A largely helical protein surface that mixes hydrophobic side chains with polar and charged ones poses a double problem: a binder must cover the former closely while leaving the latter with water or suitable partners. The target here, a DUF559 domain-containing protein from an unclassified Planctomycetota bacterium, presented such a surface to a nanobody. All structures and effects on binding described below came from computation, not from experiment.

Target sequence: MIKLLEQYLGSINESIYNKKRPRAEGTELITSVIQTFAKENQFGFEREVFLGLTRKTNDYKGLIDIIIIKPDGTRYAIEIDSSNKKWSLEKLIHAHNIGYVPVWIRWHTKIKIEIPKHINLINLIKGK

Starting nanobody: EVQLVESGGGLVQAGGSLRLSCVASGITLEDKILAWYRQPPGNERDWVATIVLSVTAYADSVKGRFTVSRDNAKNTLYLQMNSLEPEDTATYYCWDFSGQIWGQGTLVTVSS

This is the structural model for those sequences.
């Protein structure tokens, strides 16, 4: 699943590296590619899903950006970030602990925080 | 058999407009990752525009002048090209990511 999703996200590499693009437009494009990926592979697709984690500092419900569900019942929890959001990693660690395969999609800015070993990284940040 | 067929190219004066069409057969274009590319004479194929669902993206060189769209009822991808410049002279191709399929291309020549 993750390698094929990374290939799909590769289709928009030139689109998301455009420096004039507002960050919200880039996230919308990535989300649309994931939705297309799910539909073409007959995977379940859900957005903004609460998996039971509330943020301690403000009691805000932690919503996972995207859930993918394979026909075999395997569930993926996906967070899309243009910056180093530790809260996204906390949500993904929680998702992993309750049986989801955690996926972090990073784009735009460099990764400057430690990534837990169980979190699968899709790195769309332009390297060279 | 899956085919993409581009049309609408031709000779146009600088400042003019053209609308390119890409008609698909053998596949449904709805919910596909679709793009326009162009190949200037003697050069490599360059990315022009992408459409995924309702979301669009453009190369800097065409942003504000070109518009990509899809008509699902007609199974057709469009590229509306306005304010054409001689540098837009190229063979234009539509592309379907999941099928890895290119059309045969349509030539656009922009005269000064």
């Amino acid at each position: 699943m993750i390698k094929l999703l990374e290939q799909y996200l590769g289709s928009i590499n030139e689109s998301i590296y455009n420096k004039k693009r507002p960050r919200a437009e880039g996230t919308e494009l990535i989300t649309s590619v994931i939705q297309t990926f799910a539909k073409e592979n007959q995977f379940g697709f859900e957005r903004e899903v609460f998996l039971g984690l509330t943020r301690k500092t403000n009691d805000y419900k932690g919503l996972i950006d995207i859930i993918i569900i394979k026909p075999d019942g395997t569930r993926y929890a996906i967070e899309i970030d243009s910056s180093n959001k530790k809260w996204s990693l906390e949500k993904l660690i929680h998702a992993h602990n309750i049986g989801y395969v955690p996926v972090w999609i990073r784009w735009h800015t460099k990764i400057k925080i430690e990534i837990p070993k169980h979190i699968n990284l899709i790195n769309l940040i332009k390297g060279k | 058999e899956v085919q993409l067929v581009e049309s609408g190219g031709g000779l146009v004066q600088a400042g003019g407009s053209l609308r390119l069409s890409c008609v698909a057969s053998g596949i449904t274009l709805e919910d596909k990752i679709l793009a326009w590319y162009r190949q200037p004479p003697g050069n490599e194929r360059d990315w022009v525009a992408t459409i995924v669902l309702s979301v669009t993206a453009y190369a800097d060189s065409v942003k504000g002048r070109f518009t990509v769209s899809r008509d699902n009822a007609k199974n057709t991808l469009y590229l509306q090209m306005n304010s054409l410049e001689p540098e837009d002279t190229a063979t234009y191709y539509c592309w379907d990511f999941s099928g890895q399929i290119w059309g045969q291309g349509t030539l656009v020549t922009v005269s000064s």

Residues are numbered sequentially along each chain, not by an antibody scheme, and every change was made in the nanobody. At the outset, its Ile33, Val52 and Phe97 met a patch that included target Tyr8, Leu29 and Val33, while its Asp31 and Lys32 formed salt bridges with target Lys39 and Glu40. This design was the first running best.

## Trial 1: positions 55 and 97

Changing Val55 to Ile and Phe97 to Asn was predicted to be strongly deleterious. In CDR2, Val55 had rested against target Glu28, Leu29 and Ser32; in CDR3, Phe97 had covered target Gln7, Tyr8 and Ser11. The variant could not be placed reliably. Added bulk at 55 or loss of the ring at 97 could have been responsible.

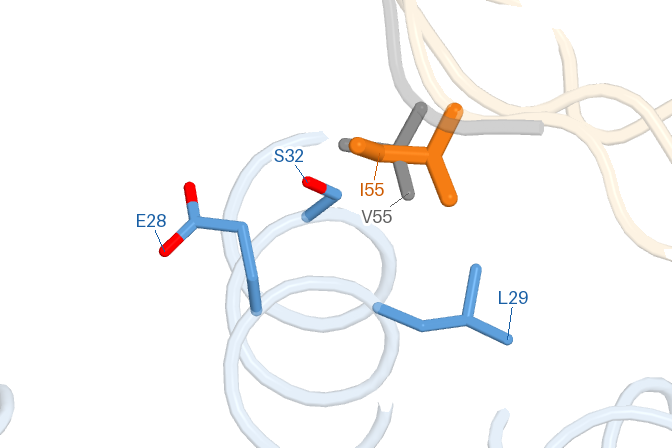
Val55 to Ile is shown beside target Glu28, Leu29 and Ser32, with the old side chain gray, the new one orange and target residues blue. Only one of the repeated predictions is pictured each time, with dashes for its possible hydrogen bonds; the discussion ignores those that don't recur across predictions.

## Trial 2: position 33

With Ile33 changed to Tyr, the modelled interaction became much weaker. This CDR1 isoleucine had fitted against target Tyr8, Val33 and Thr36. No dependable binding geometry emerged for tyrosine, whose long, rigid side chain was probably too large for the space.

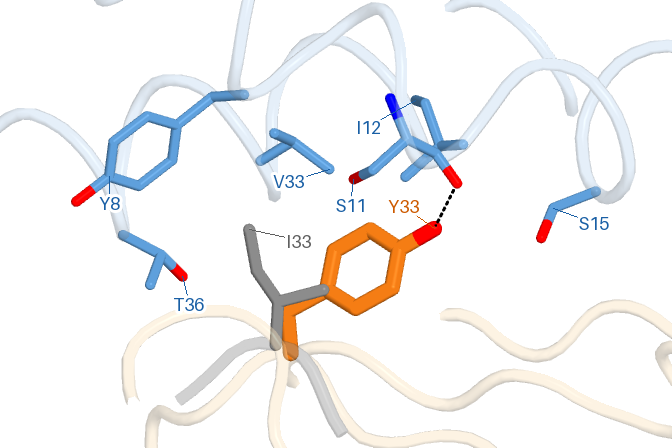
Ile33 to Tyr is shown among target Tyr8, Ser11, Ile12, Val33 and Thr36.

## Trial 3: positions 31 and 98

Asp31 to Glu, combined with Ser98 to Ala, gave what was expected to be a weaker binder. Glu31 preserved the salt bridge to target Lys39, but Ala98 lacked the hydroxyl of serine and lost the hydrogen bond to target Glu40. That loss was a plausible cause, although the longer acid may also have contributed.

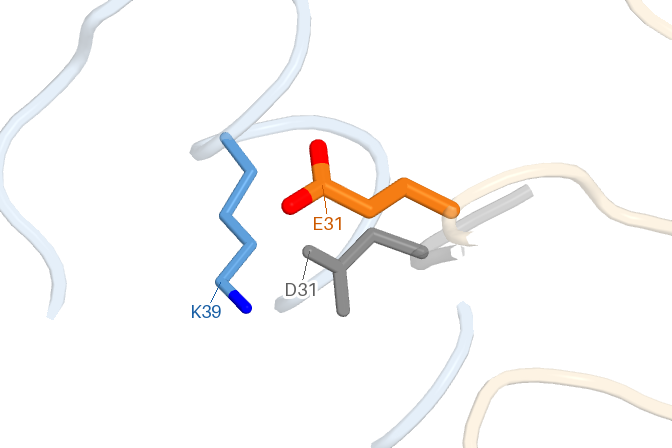
Asp31 to Glu is shown beside target Lys39.

## Trial 4: position 55

Val55 to Gly greatly weakened the modelled interaction, leaving the nanobody's placement uncertain. Glycine offered no side chain to target Glu28, Leu29 and Ser32, and it may also have made CDR2 too flexible.

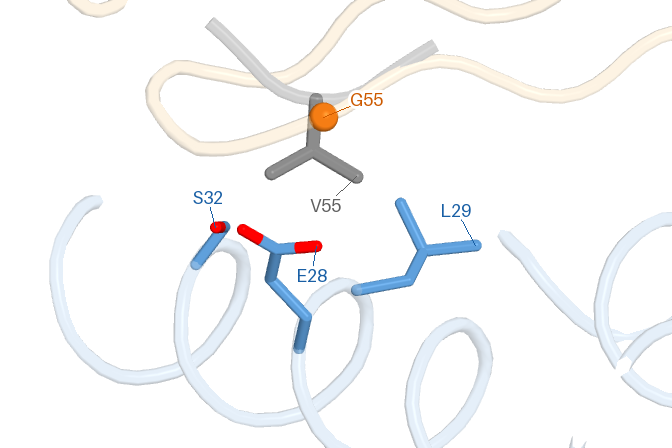
Val55 to Gly is overlaid on the earlier design's pose, beside target Glu28, Leu29 and Ser32.

## Trial 5: position 53

Changing Leu53 to Tyr in CDR2 was predicted to be beneficial. Leucine had touched target Ser32 and Gln35; tyrosine lay against Gln35 and Thr36, and the nanobody's Asp31 gained a backbone hydrogen bond to that threonine. A longer side chain with a polar tip may have suited this polar stretch of helix. The variant became the running best.

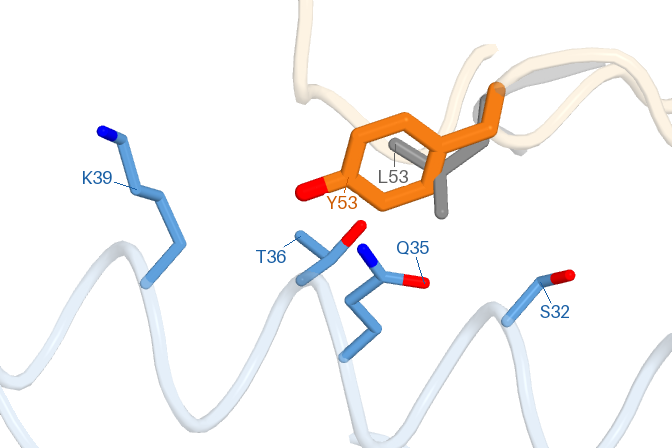
Leu53 to Tyr is shown with target Ser32, Gln35, Thr36 and Lys39.

## Trial 6: position 57

The modelled interaction weakened when Ala57 was changed to Glu. Alanine, in CDR2, had only grazed target Ser15, Arg21 and Leu29. Glutamate formed a salt bridge with Arg21 and touched Leu29, but came near the like charge of target Glu25, and the nanobody's framework Asp60 lost its hydrogen bond to target Asn18. These costs apparently outweighed the new ion pair.

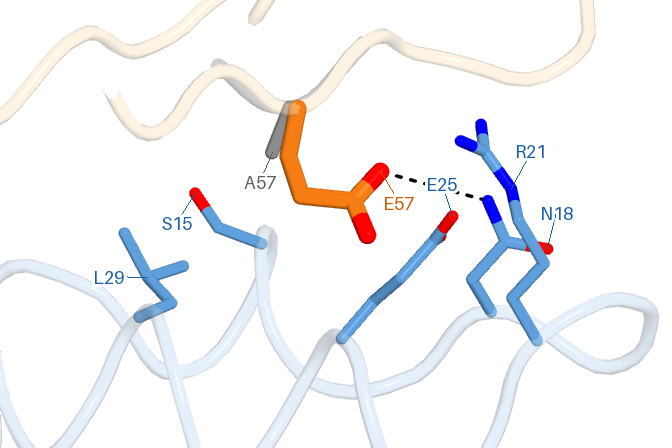
Ala57 to Glu is shown with target Ser15, Asn18, Arg21, Glu25 and Leu29.

## Trial 7: positions 53 and 58

Tyr53 to Arg, together with Tyr58 to Leu, produced an expected stronger binder. Arg53 lay along target Ser32 and Gln35 instead of Gln35 and Thr36. Position 58, also in CDR2, kept its hydrogen bond to target Asn18, made through the backbone. The contacts did not reveal which change helped, and both entered the running best.

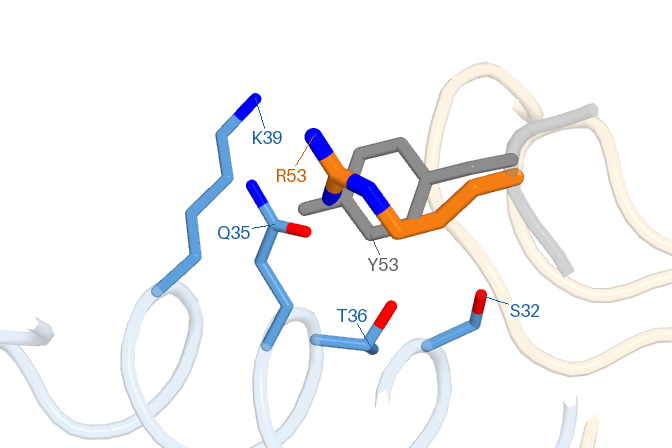
Tyr53 to Arg is shown with target Ser32, Gln35, Thr36 and Lys39.

## Trial 8: positions 33 and 98

Ile33 to Leu and Ser98 to Thr were jointly predicted to be highly deleterious. Thr98 retained the hydrogen bond to target Glu40. Leu33 kept target Val33 and reached Ile12 but left Tyr8 and Thr36, while the nanobody's Val52 lost contact with target Leu29. Altered branching at 33 may have disturbed the hydrophobic fit, though neither change was tested alone.

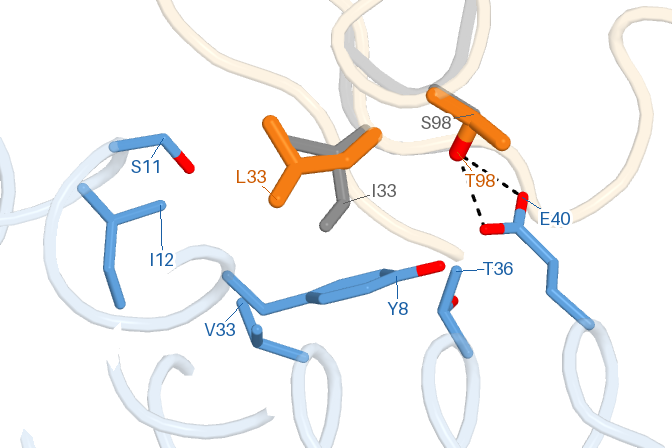
Ile33 to Leu and Ser98 to Thr are shown with target Tyr8, Ile12, Val33, Thr36 and Glu40.

## Trial 9: position 52

Val52 to Trp was expected to make a far weaker binder. This CDR2 valine had nestled against target Leu29, Ser32 and Val33. Tryptophan yielded no trustworthy complex, suggesting that the helix face left no room for an indole ring.

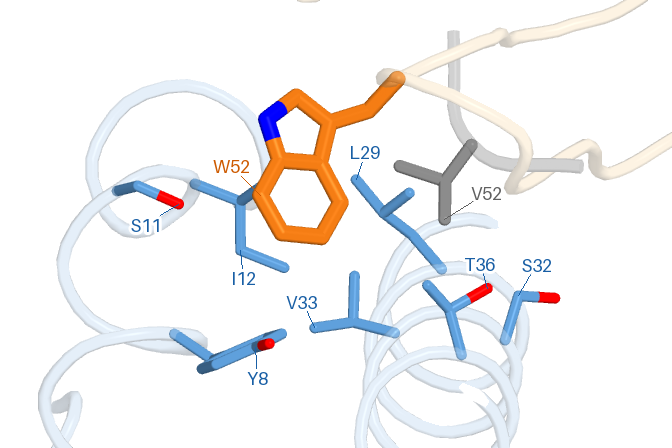
Val52 to Trp is shown among target residues including Leu29, Ser32 and Val33.

## Trial 10: position 53

Changing Arg53 to His weakened the modelled interaction. Histidine kept the contacts with target Ser32 and Gln35 and added a hydrogen bond to Thr36, so the contacts alone did not explain the decline. Arginine's greater reach or positive charge may have mattered.

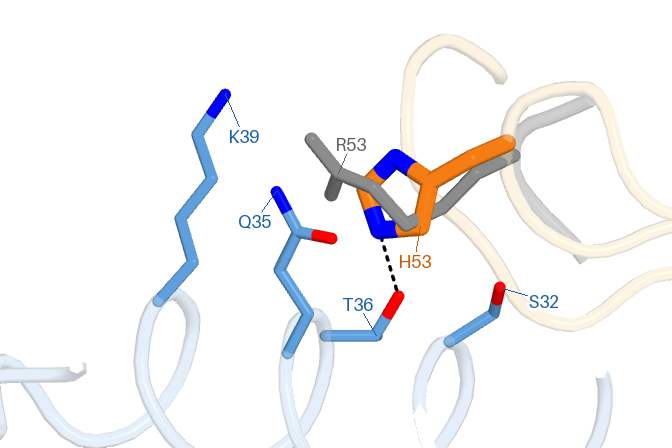
Arg53 to His is shown with target Ser32, Gln35, Thr36 and Lys39.

## Trial 11: position 52

Val52 to Ile was predicted to be deleterious. Isoleucine still met target Ser32 and Val33 but lost Leu29, while the nanobody's Ala57 and Asp60 gained contacts with target Leu29 and Lys20, respectively. Even one extra carbon seemed enough to shift a close fit.

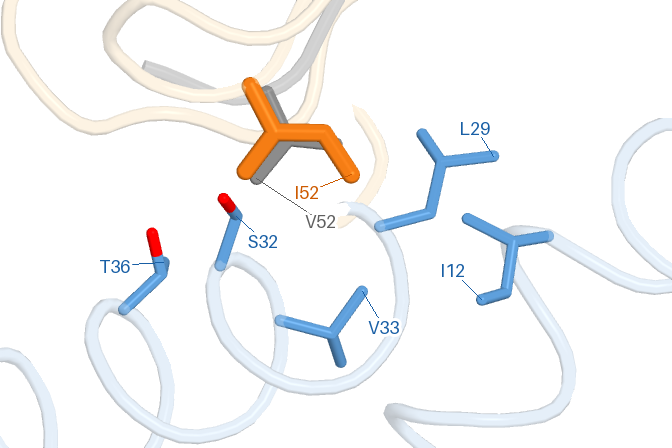
Val52 to Ile is shown with target Ile12, Leu29, Ser32, Val33 and Thr36.

## Trial 12: positions 53 and 55

With Arg53 changed to Asn and Val55 to Lys, the modelled interaction was far weaker and its geometry unresolved. Asparagine may have been too short to replace arginine along target Ser32 and Gln35. Lysine might have paired with target Glu28, but it also put a long, charged chain where valine had met Leu29. Either change could have been responsible.

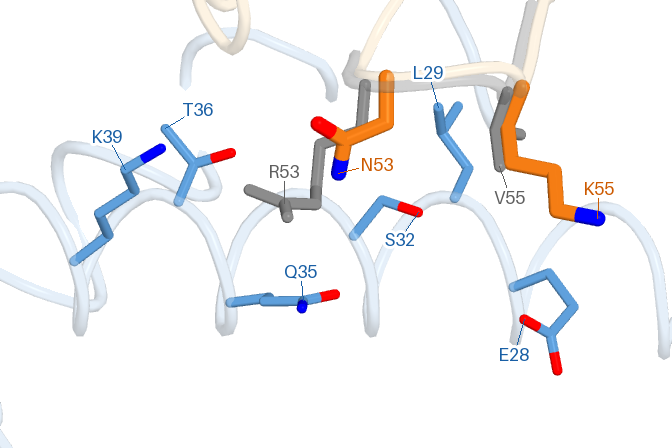
Val55 to Lys and Arg53 to Asn are shown with target Glu28, Leu29, Ser32 and Gln35.

## Trial 13: position 97

Phe97 to Met was predicted to be severely deleterious, and no convincing complex was obtained. Methionine is hydrophobic but flexible, so the result suggested that target Gln7, Tyr8 and Ser11 were better covered by a flat aromatic ring.

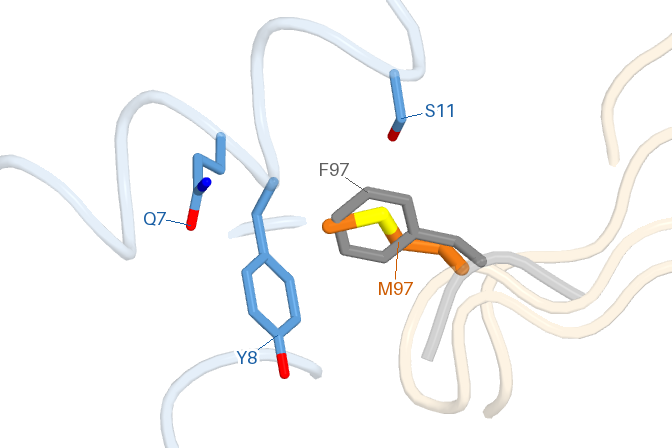
Phe97 to Met is shown beside target Gln7, Tyr8 and Ser11.

## Trial 14: positions 53 and 56

Changing Arg53 to Gln and Thr56 to Ala gave an expected much weaker binder. Gln53 hydrogen-bonded to target Thr36 but gave up arginine's contacts with Ser32 and Gln35, and the nanobody's Asp31 lost its backbone bond to Thr36. Neighboring CDR2 position 56 lost only a faint contact with target Arg21. Position 53 seemed the likelier cause, but the changes were not separated.

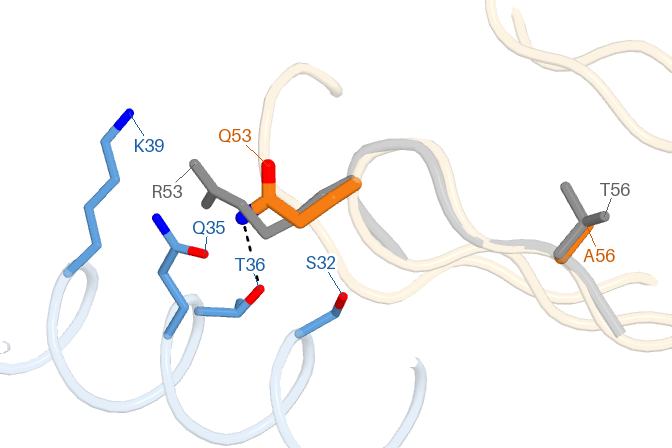
Arg53 to Gln and Thr56 to Ala are shown with target Ser32, Gln35, Thr36 and Lys39.

## Trial 15: position 55

The modelled interaction grew stronger when Val55 was changed to Ala. Both residues touched target Glu28 and Leu29, so the contacts offered no direct explanation. A methyl group may have relieved crowding while preserving the contact and backbone restraint that glycine lacked. Ala55 joined the running best.

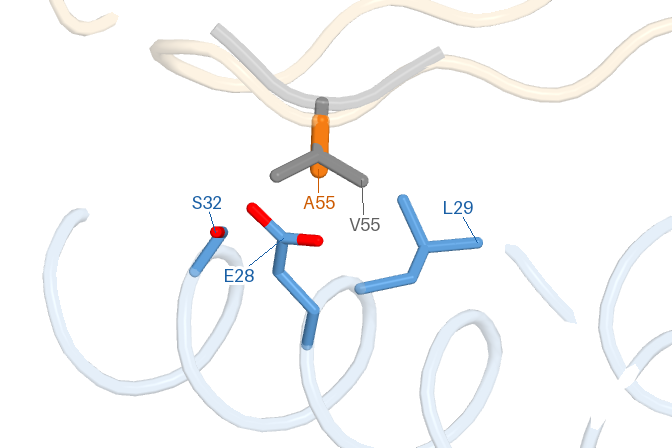
Val55 to Ala is shown beside target Glu28, Leu29 and Ser32.

## Trial 16: positions 53 and 57

Arg53 to His, paired with Ala57 to Asp, was predicted to be strongly deleterious. In the running best, Arg53 now hydrogen-bonded to target Gln35; histidine bonded to Thr36 instead. Asp57 gained a salt bridge with target Arg21 and a hydrogen bond to Ser15, but the nanobody's framework Trp47 lost contact with that serine. His53 alone had already been unfavorable, and the acid may have added a cost by shedding bound water.

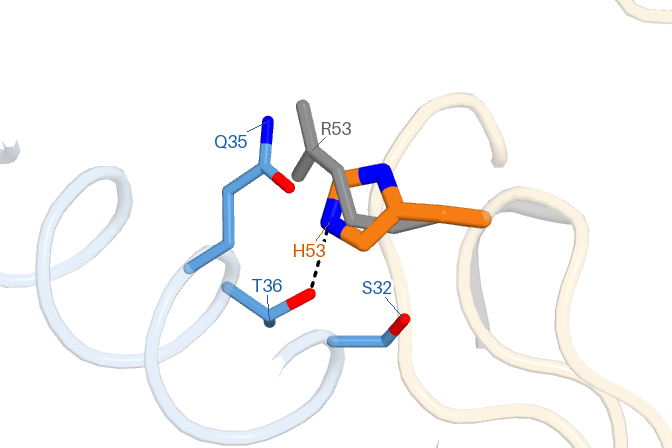
Arg53 to His is shown with target Ser32, Gln35 and Thr36.

## Trial 17: position 53

Arg53 to Pro made the modelled interaction much weaker, with no reliable placement of the nanobody. Proline could not reproduce arginine's reach along target Ser32 and Gln35 or its hydrogen bond, and its ring may have distorted CDR2.

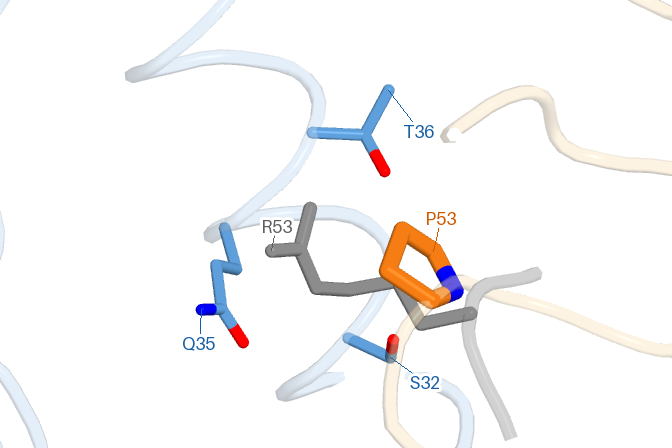
Arg53 to Pro is shown with target Ser32, Gln35 and Thr36.

## Trial 18: positions 31 and 53

Asp31 to Asn, with Arg53 to Tyr, was predicted to be roughly neutral. Asn31 lost the salt bridge to target Lys39 but still touched it and kept the backbone bond to Thr36. Tyr53 lost the hydrogen bond to target Gln35 but spread across Ser32, Gln35 and Thr36. The effects may have been small or offsetting, and the running best was retained.

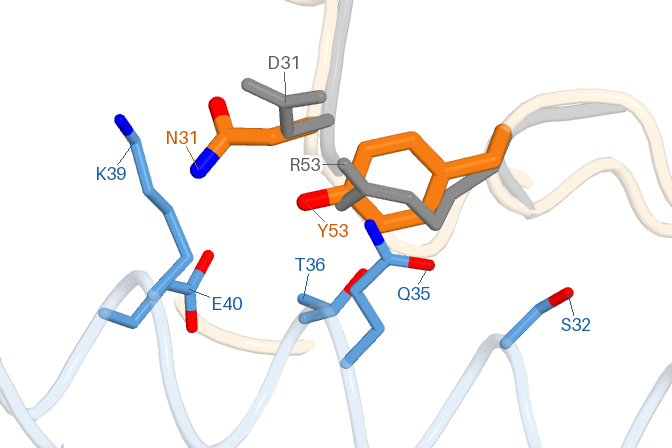
Arg53 to Tyr and Asp31 to Asn are shown with target Ser32, Gln35, Thr36, Lys39 and Glu40.

## The resulting design

The best design overall came from trial 15 and differed from the start by Leu53 to Arg, Val55 to Ala and Tyr58 to Leu. Its interface was modelled with confidence, and it was expected to be a far stronger binder.

Final nanobody: EVQLVESGGGLVQAGGSLRLSCVASGITLEDKILAWYRQPPGNERDWVATIVRSATALADSVKGRFTVSRDNAKNTLYLQMNSLEPEDTATYYCWDFSGQIWGQGTLVTVSS

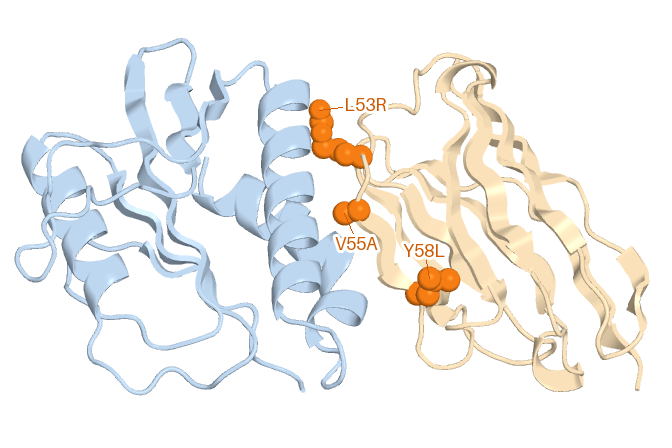
The final complex is shown with the target pale blue, the nanobody pale orange and the side chains that differ from the start as orange spheres.

The predictions favored a closely fitted hydrophobic center: nanobody Ile33 against target Tyr8, Val33 and Thr36, Val52 against target Leu29, Ser32 and Val33, and the ring of Phe97 over target Tyr8. They preferred a small side chain, alanine, at 55, and a long one with a polar end, arginine or tyrosine, at 53 beside target Gln35.

Around this center, the favored design kept nanobody Lys32 and Ser98 paired with target Glu40, Asp60 with target Asn18, and Trp47 against target Glu14 and Ser15. Its Asp31 paired with target Lys39, although that charge was dispensable in a variant carrying Tyr53. The predictions argued against extra bulk at 33 or 52, loss of the ring at 97, glycine at 55, histidine or proline at 53, and an acid at 57, even one that formed a salt bridge with target Arg21.